Side-chain swaps in a minibinder against a DUF2958 domain-containing protein

The target is a DUF2958 domain-containing protein with the sequence: MKLLTKEIEEELLKYGIDGQRELVFHSKVIARYFNPYGVGTWLITGGKRLVDGDWLLFGYVSLIYNEWGYILLSELESLKLGNEIPIIERDRYLRENTTVHDECVRLGIREFEYE

The starting binder is: SIEEEFKKLAKKTLKDPKEIGVITEQKVKTMEKAIEVEPDGAVERLLGILAYALKMNPGSKEIRSYLKKYSKQFEKLKKKAAAQ

The two are predicted to dock like this:
Amino acid sequence: MKLLTKEIEEELLKYGIDGQRELVFHSKVIARYFNPYGVGTWLITGGKRLVDGDWLLFGYVSLIYNEWGYILLSELESLKLGNEIPIIERDRYLRENTTVHDECVRLGIREFEYE
Amino acid sequence: SIEEEFKKLAKKTLKDPKEIGVITEQKVKTMEKAIEVEPDGAVERLLGILAYALKMNPGSKEIRSYLKKYSKQFEKLKKKAAAQ
Repeated sequence: MKLLTKEIEEELLKYGIDGQRELVFHSKVIARYFNPYGVGTWLITGGKRLVDGDWLLFGYVSLIYNEWGYILLSELESLKLGNEIPIIERDRYLRENTTVHDECVRLGIREFEYE
Repeated sequence: SIEEEFKKLAKKTLKDPKEIGVITEQKVKTMEKAIEVEPDGAVERLLGILAYALKMNPGSKEIRSYLKKYSKQFEKLKKKAAAQ
């Protein structure tokens, strides 16, 4: 599945890596990536295209622990079954203008005070 | 299995109580890339992330080392920005 669409790319360019810094959990979720086979959600709130064509993303990451952090798009794309089949999917039903808080409520993810 | 692949992913990116003081090679690579891209903003964010990690694991020499490193880098970047 393609993780980066034109629409997501435009939103990443609009907000940049730091444009939603002060909003924290009120940040708009530009994209949600997730593991359909178990735990793993990445709520992306900013990003920047790198010179090598990769993307640096920032978001709220829920695995066994929940934390804010940076993620490279290539890190998500590298997660494959048998080194061939991508595991991580893009949420195609993300609500318009949903926030990190809204997604945490919907998904039962604990918000974690940081910054 | 799918579950085993997922557990490897979780271990790469997770901080459980036993691992909060561990900074993986991939995390360092990503932190360094973030600083390269947005020096002032990323260093400040990373200091906050590391300060929280130290609060959860106060004995970690590794976290203290990165806090010291990025604090020096942050002060250098602030001096450079103020001079412009």

All structures and binding outcomes here are computational predictions, not experimental measurements.

1. Q: With the starting design as the reference, does the binder bind better with tryptophan in place of its Phe6 and valine in place of its Ala34? A: No, predicted binding is far worse. In the reference, Phe6 rests against target Asn35, and Ala34 against target Leu56 and Tyr70. The variant cannot be placed reliably on the target. Both new side chains are larger, so crowding is plausible, but either swap could be responsible.

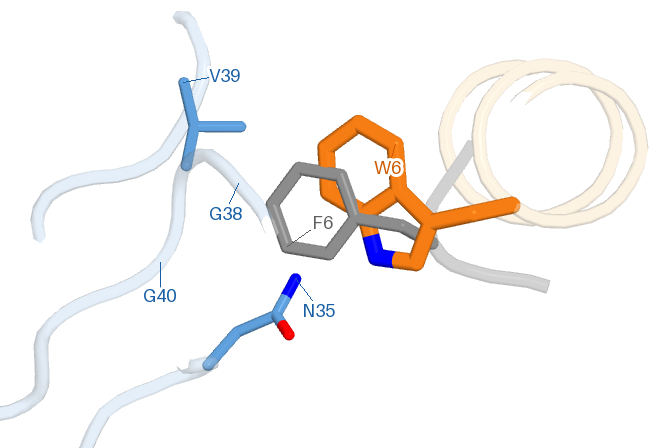
Tryptophan (orange) in place of binder Phe6 (gray), overlaid on the reference pose, with target Asn35, Gly38, Val39 and Gly40 in blue. The close-ups each come from a single predicted structure, whose polar contacts are dashed; the text goes by what most predictions agree on, which may be fewer bonds.

2. Q: Should glutamine in place of binder Lys15, together with glycine in place of Ala34, be avoided? A: Yes, predicted binding drops sharply, and no dependable pose emerges. Lys15, in the first helix, has no stable target contact to lose. Glycine removes the methyl group that meets target Leu56 and Tyr70 and may loosen the binder's second helix, although its effect is not isolated.

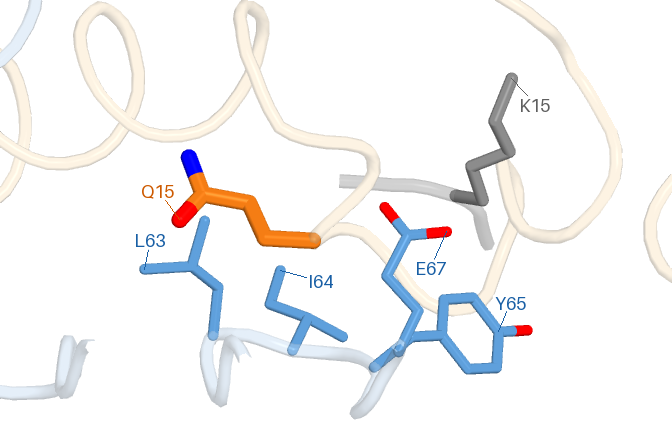
Glutamine in place of binder Lys15, overlaid on the reference pose, with target Leu63, Ile64, Tyr65 and Glu67.

3. Q: Are arginine in place of binder Ala10 and aspartate in place of Arg45 likely to strengthen binding? A: No, they are predicted to weaken it greatly. Ala10 only grazes target Ile64, while Arg45, in the third helix, lies against target Phe58 and Tyr70 near the like-charged Arg21. Aspartate would remove that repulsion but may suit the aromatic surface poorly. With two swaps and no reliable pose, the cause stays open.

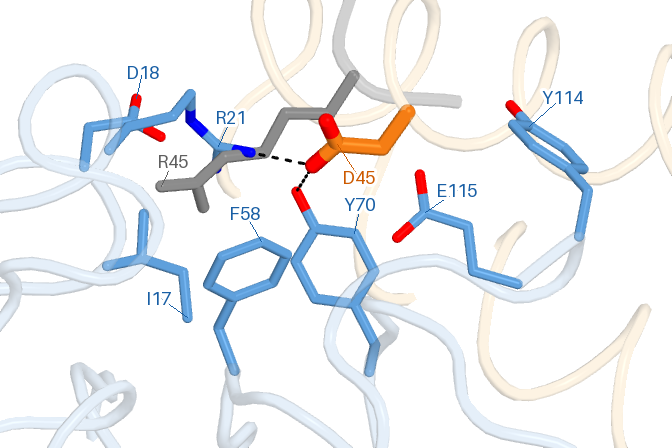
Aspartate in place of binder Arg45, with target residues including Arg21, Phe58 and Tyr70.

4. Q: With valine in place of Asp16 and leucine in place of Glu38, does the binder retain, exceed or fall short of the reference's binding? A: It is predicted to fall far short. Binder Asp16 has no lasting target contact, and Glu38, in a loop, touches target Ile17. Leucine might seem a natural partner for isoleucine, yet replacing both acids with hydrophobic residues leaves no trustworthy pose. The old contacts do not explain why.

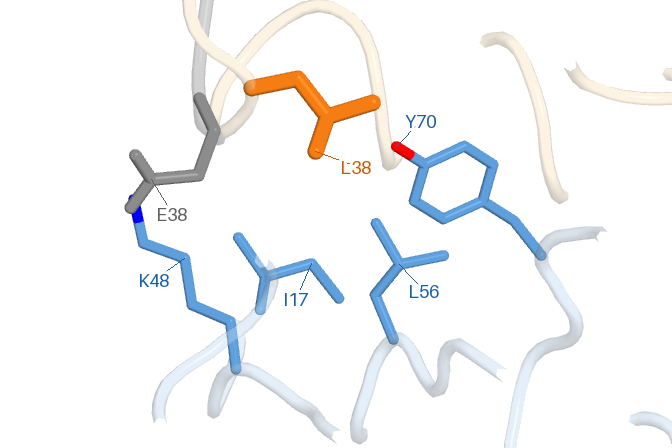
Leucine in place of binder Glu38, with target Ile17, Lys48, Leu56 and Tyr70.

5. Q: With aspartate in place of its Gly48, how well does the binder bind? A: About as well as before, by prediction, so the starting design remains the reference. Neither residue at this third-helix position holds a contact with the target. Elsewhere, binder Pro17 meets target Ile64, binder Tyr52 meets target Tyr114, and binder Gln26 hydrogen-bonds to target Glu75, without evident benefit.

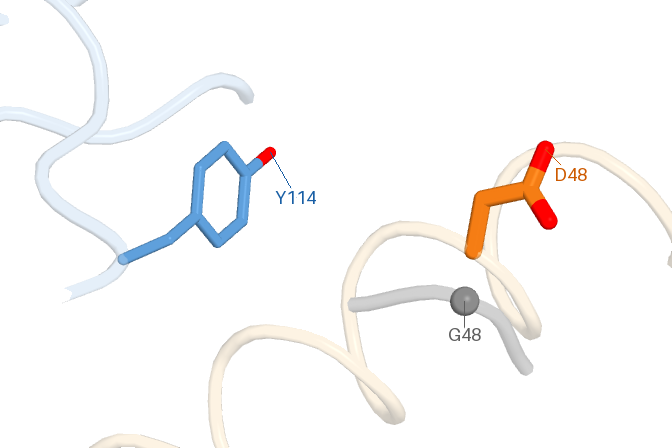
Aspartate in place of binder Gly48, with target Tyr114.

6. Q: Does the binder bind better with glutamate in place of its Lys15 and aspartate in place of its Gly48? A: Yes, predicted binding is better, and both swaps enter the reference. Neither position engages the target steadily, but the pose shifts. Binder Lys18 gains a salt bridge to target Glu67 and binder Glu19 meets target Tyr65, although binder Asp16 also nears the like-charged Glu67. Since Asp48 alone is neutral, Glu15 appears to make the difference, perhaps in cooperation with it.

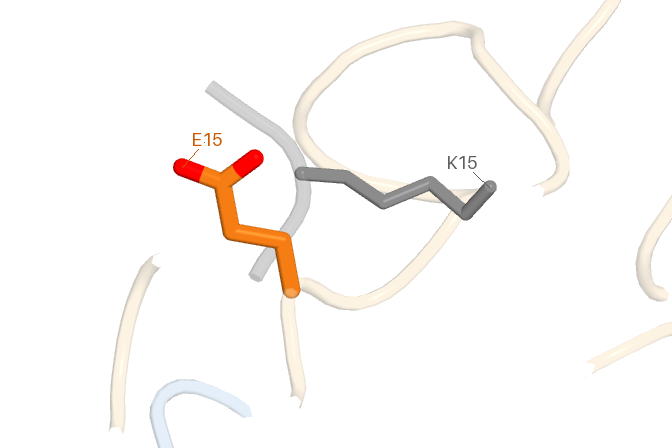
Glutamate in place of binder Lys15, with the old binder overlaid on the new pose and no target residue near enough to draw.

7. Q: Should methionine in place of binder Pro17 be avoided? A: No, it greatly boosts predicted binding and joins the reference. Neither side chain keeps a target contact, but the pose moves again. Binder Lys27 forms a salt bridge with target Glu67, and binder Tyr52 meets target Tyr65. Binder Asp16 leaves those two target residues, and binder Leu14 leaves target Leu63. Proline tends to disrupt helices, so its removal may let the first helix settle differently and ease the repulsion between acids.

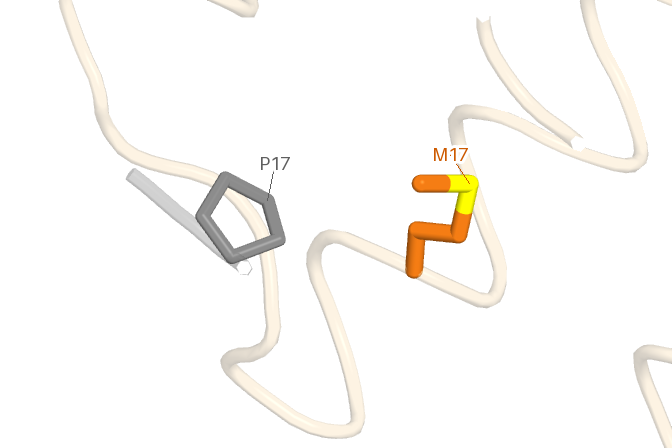
Methionine in place of binder Pro17, with the old binder overlaid on the new pose and no target residue near enough to draw.

8. Q: Is serine in place of binder Thr30 likely to strengthen binding? A: No, it is expected to weaken it. Thr30, in the second helix, nestles against target Tyr70, Ile71 and Leu72 and hydrogen-bonds to target Glu75. Serine keeps only the Tyr70 contact, suggesting that threonine's methyl group both fills space and helps orient the hydroxyl. New contacts elsewhere, including a hydrogen bond from binder Lys27 to target Tyr65, do not compensate.

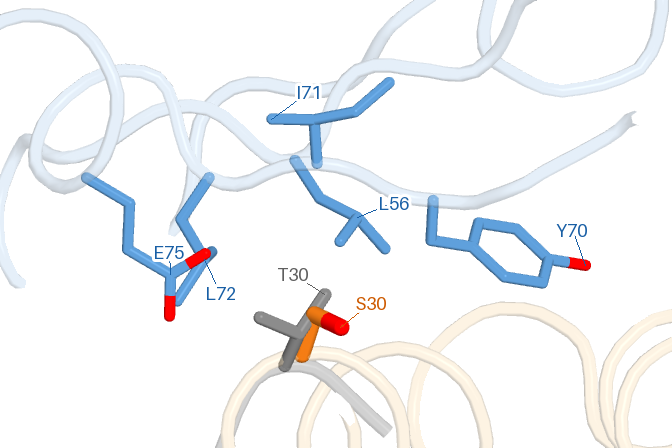
Serine in place of binder Thr30, with target Leu56, Tyr70, Ile71, Leu72 and Glu75.

9. Q: With asparagine in place of Glu38, does the binder retain, exceed or fall short of the reference's binding? A: It retains it in the prediction, and the reference stands. Binder Glu38 now touches target Ile17, hydrogen-bonds to target Tyr70 and forms a salt bridge with target Arg21, close to the target's acidic Asp18. Asparagine keeps the Ile17 contact and the hydrogen bond but loses both the attraction and the repulsion, which may roughly cancel.

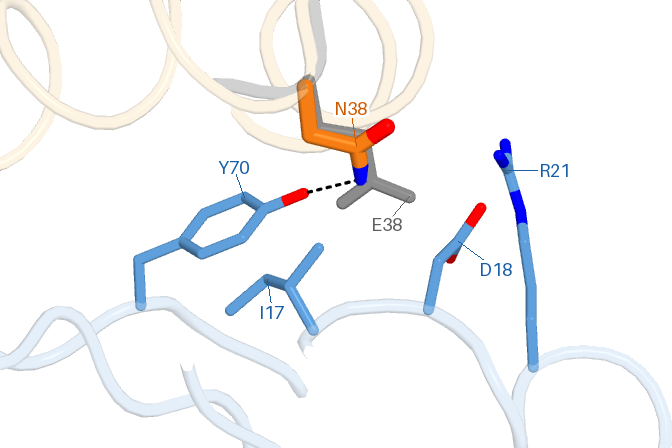
Asparagine in place of binder Glu38, with target Ile17, Asp18, Arg21 and Tyr70.

10. Q: With lysine in place of its Gln26 and aspartate in place of its Glu38, how well does the binder bind? A: Computed binding is about the same, and neither swap is kept. Lys26, in the second helix, still touches target Glu75 but lacks glutamine's hydrogen bond to it. Asp38 preserves glutamate's interactions and adds packing against target Tyr70, while binder Val37 loses touch with target Ile17 and Leu56. Gains and losses may balance.

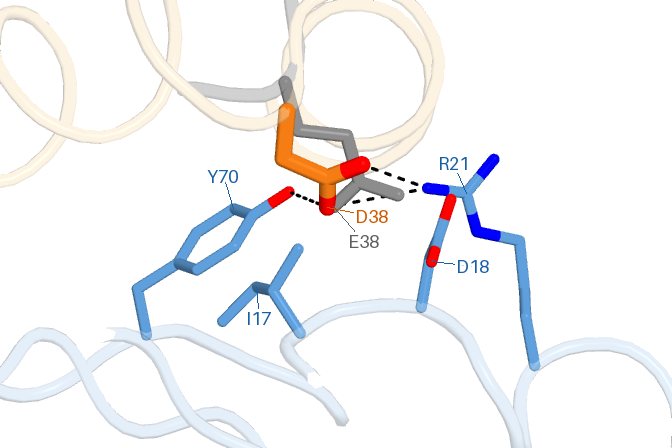
Aspartate in place of binder Glu38, with target Ile17, Asp18, Arg21 and Tyr70.

11. Q: Does the binder bind better with alanine in place of its Lys55? A: No, modelled binding is about the same, so lysine stays. From the third helix, Lys55 leans on target Tyr114 and hydrogen-bonds to its backbone. Alanine gives up both interactions at no clear cost, suggesting that this contact near the target's chain end contributes little.

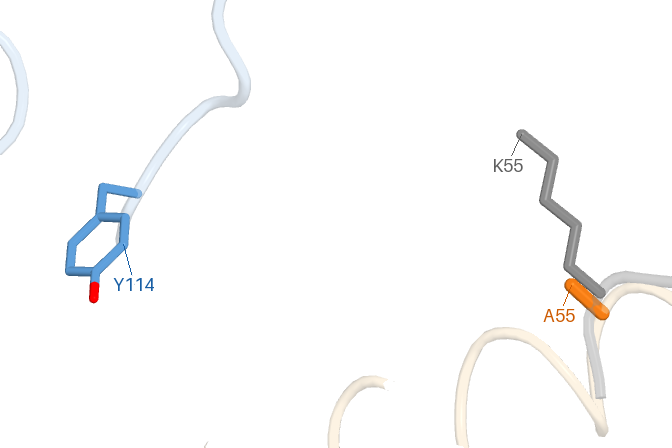
Alanine in place of binder Lys55, with target Tyr114.

12. Q: Should valine in place of binder Tyr52 be avoided? A: Not necessarily; it is predicted to be neutral, though it is not carried forward. Both side chains reach target Tyr65 and Tyr114 from the third helix. A smaller hydrophobic group appears sufficient here, without the ring or its hydroxyl.

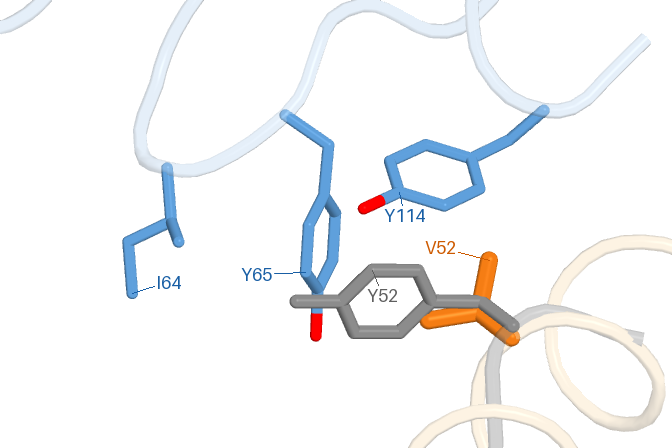
Valine in place of binder Tyr52, with target Ile64, Tyr65 and Tyr114.

13. Q: Is isoleucine in place of binder Thr30 likely to strengthen binding? A: No, it is predicted to weaken it severely. Isoleucine still touches target Tyr70 and Leu72 but loses target Ile71, and it presses against target Glu75 with no hydroxyl to offer. A bulkier, nonpolar group beside a carboxylate deprived of its hydrogen bond probably accounts for the loss.

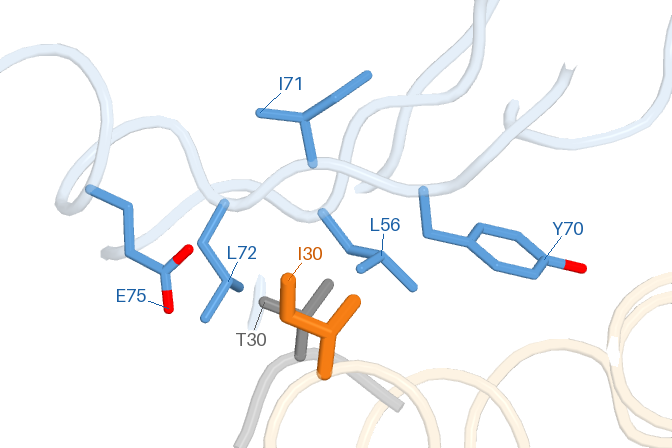
Isoleucine in place of binder Thr30, with target Leu56, Tyr70, Ile71, Leu72 and Glu75.

14. Q: With only lysine in place of Gln26, does the binder retain, exceed or fall short of the reference's binding? A: Its predicted binding falls short. Lysine touches target Glu75, but despite their opposite charges no salt bridge replaces glutamine's hydrogen bond. That lost bond is a plausible cost. The same swap is tolerated alongside binder Asp38 in round 10, which suggests that aspartate offsets the penalty there.

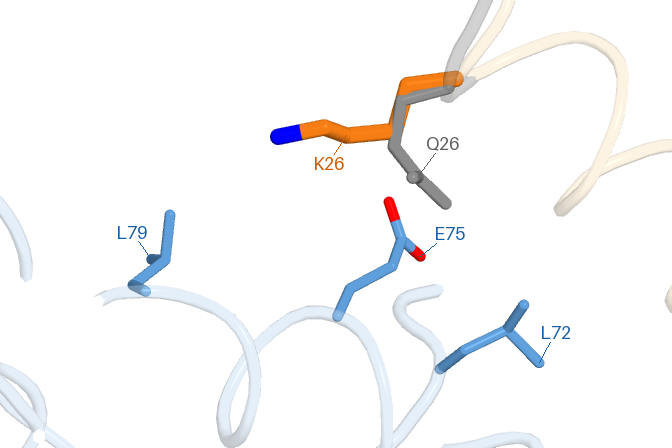
Lysine in place of binder Gln26, with target Leu72, Glu75 and Leu79.

15. Q: With serine in place of both Thr30 and Gly41, how well does the binder bind? A: Far less well than the reference, by prediction. Binder Ser30 touches target Tyr70 and bonds to its backbone, but loses target Ile71, Leu72 and Glu75. In the third helix, Gly41 only brushes target Arg21 and Tyr70, whereas Ser41 hydrogen-bonds to target Asp18. The pose shifts, and binder Lys33 loses its salt bridge to target Asp52. The drop exceeds that of Ser30 alone, so Ser41 seems to add harm, perhaps by displacing the binder.

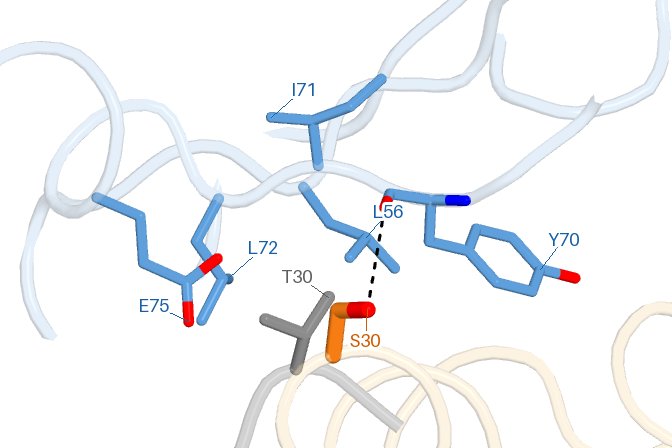
Serine in place of binder Thr30, with target Leu56, Tyr70, Ile71, Leu72 and Glu75.

16. Q: Does the binder bind better with aspartate in place of its Glu38 and tyrosine in place of its Lys55? A: No, predicted binding is about the same, and the reference is unchanged. Asp38 again adds packing against target Tyr70, which also gains a backbone hydrogen bond with binder Gly41. Meanwhile Tyr55 fails to hold target Tyr114, and binder Val37 loses target Ile17 and Leu56. These changes may offset one another.

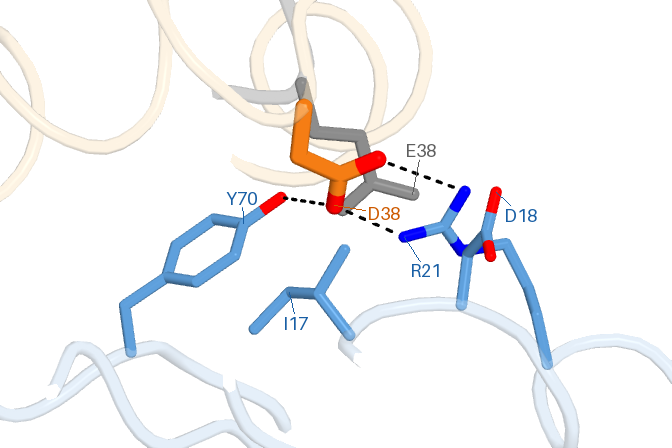
Aspartate in place of binder Glu38, with target Ile17, Asp18, Arg21 and Tyr70.

17. Q: Should aspartate in place of binder Glu38, together with isoleucine in place of Arg45, be avoided? A: No, the pair boosts predicted binding and enters the reference. Arg45 lies against target Trp68 and Tyr70, and isoleucine extends that contact to target Phe58 and Gly69. Asp38 keeps glutamate's interactions and packs against target Tyr70, and the backbone bond from binder Gly41 reappears. Because other pairs containing Asp38 are neutral, a hydrophobic fit on this aromatic patch is a reasonable explanation, but neither swap is tested alone.

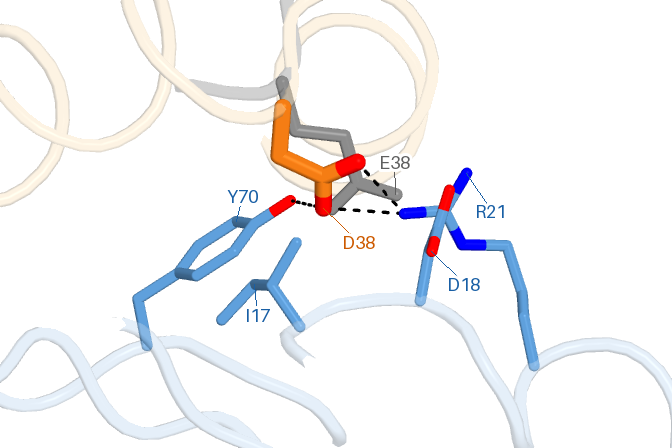
Aspartate in place of binder Glu38, with target Ile17, Asp18, Arg21 and Tyr70.

18. Q: Are arginine in place of binder Lys33 and valine in place of Ile45 likely to strengthen binding? A: No, the expected effect is neutral, and neither is kept. Arg33 preserves the contact with target Leu50 and the salt bridge to target Asp52, and also reaches target Leu72. Val45 keeps target Gly69 and Tyr70 but loses Phe58 and Trp68. Both swaps may be mild, or one may mask the other.

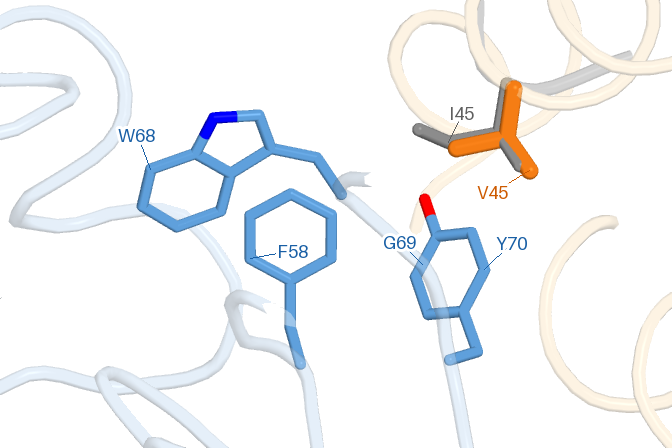
Valine in place of binder Ile45, with target Phe58, Trp68, Gly69 and Tyr70.

The best design overall comes from round 17: SIEEEFKKLAKKTLEDMKEIGVITEQKVKTMEKAIEVDPDGAVEILLDILAYALKMNPGSKEIRSYLKKYSKQFEKLKKKAAAQ

It carries glutamate in place of Lys15, methionine in place of Pro17, aspartate in place of Glu38, isoleucine in place of Arg45 and aspartate in place of Gly48. Its interface is modelled with confidence, and its predicted binding is far better than that of the starting design.

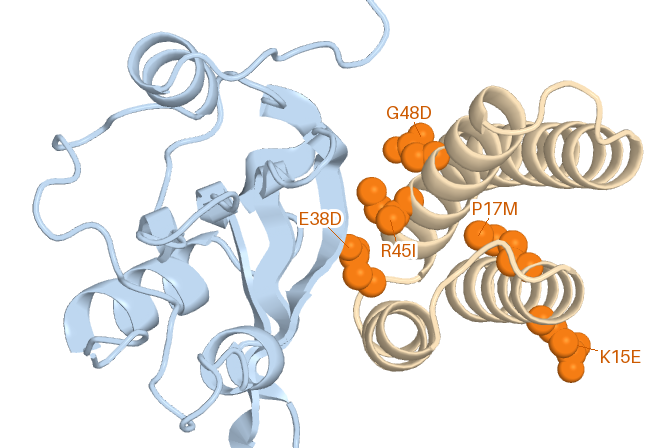
The final complex, with the target pale blue, the binder pale orange and side chains that differ from the start as orange spheres.

The predictions favor a binder whose second helix, following loop and third helix gather around target Tyr70. Binder position 30 prefers threonine, which combines close packing with a hydrogen bond to target Glu75, and glutamine at 26 bonds to the same acid. Position 38 accepts glutamate, aspartate or asparagine, each hydrogen-bonding to target Tyr70. Alongside Asp38, isoleucine at 45 suits the target's aromatic patch. Positive side chains at binder positions 27 and 33 pair with target Glu67 and Asp52, while positions 52 and 55 are forgiving. Away from direct contact, the predictions strongly favor methionine over proline at 17, and also favor Glu15 together with Asp48.

They disfavor serine or isoleucine at binder position 30, lysine alone at 26, and serine at 41 on top of Ser30. Replacing Ala34 with valine or glycine, or placing leucine at 38 or aspartate at 45, also deserves caution, although each fares badly in a pair and is never tested alone.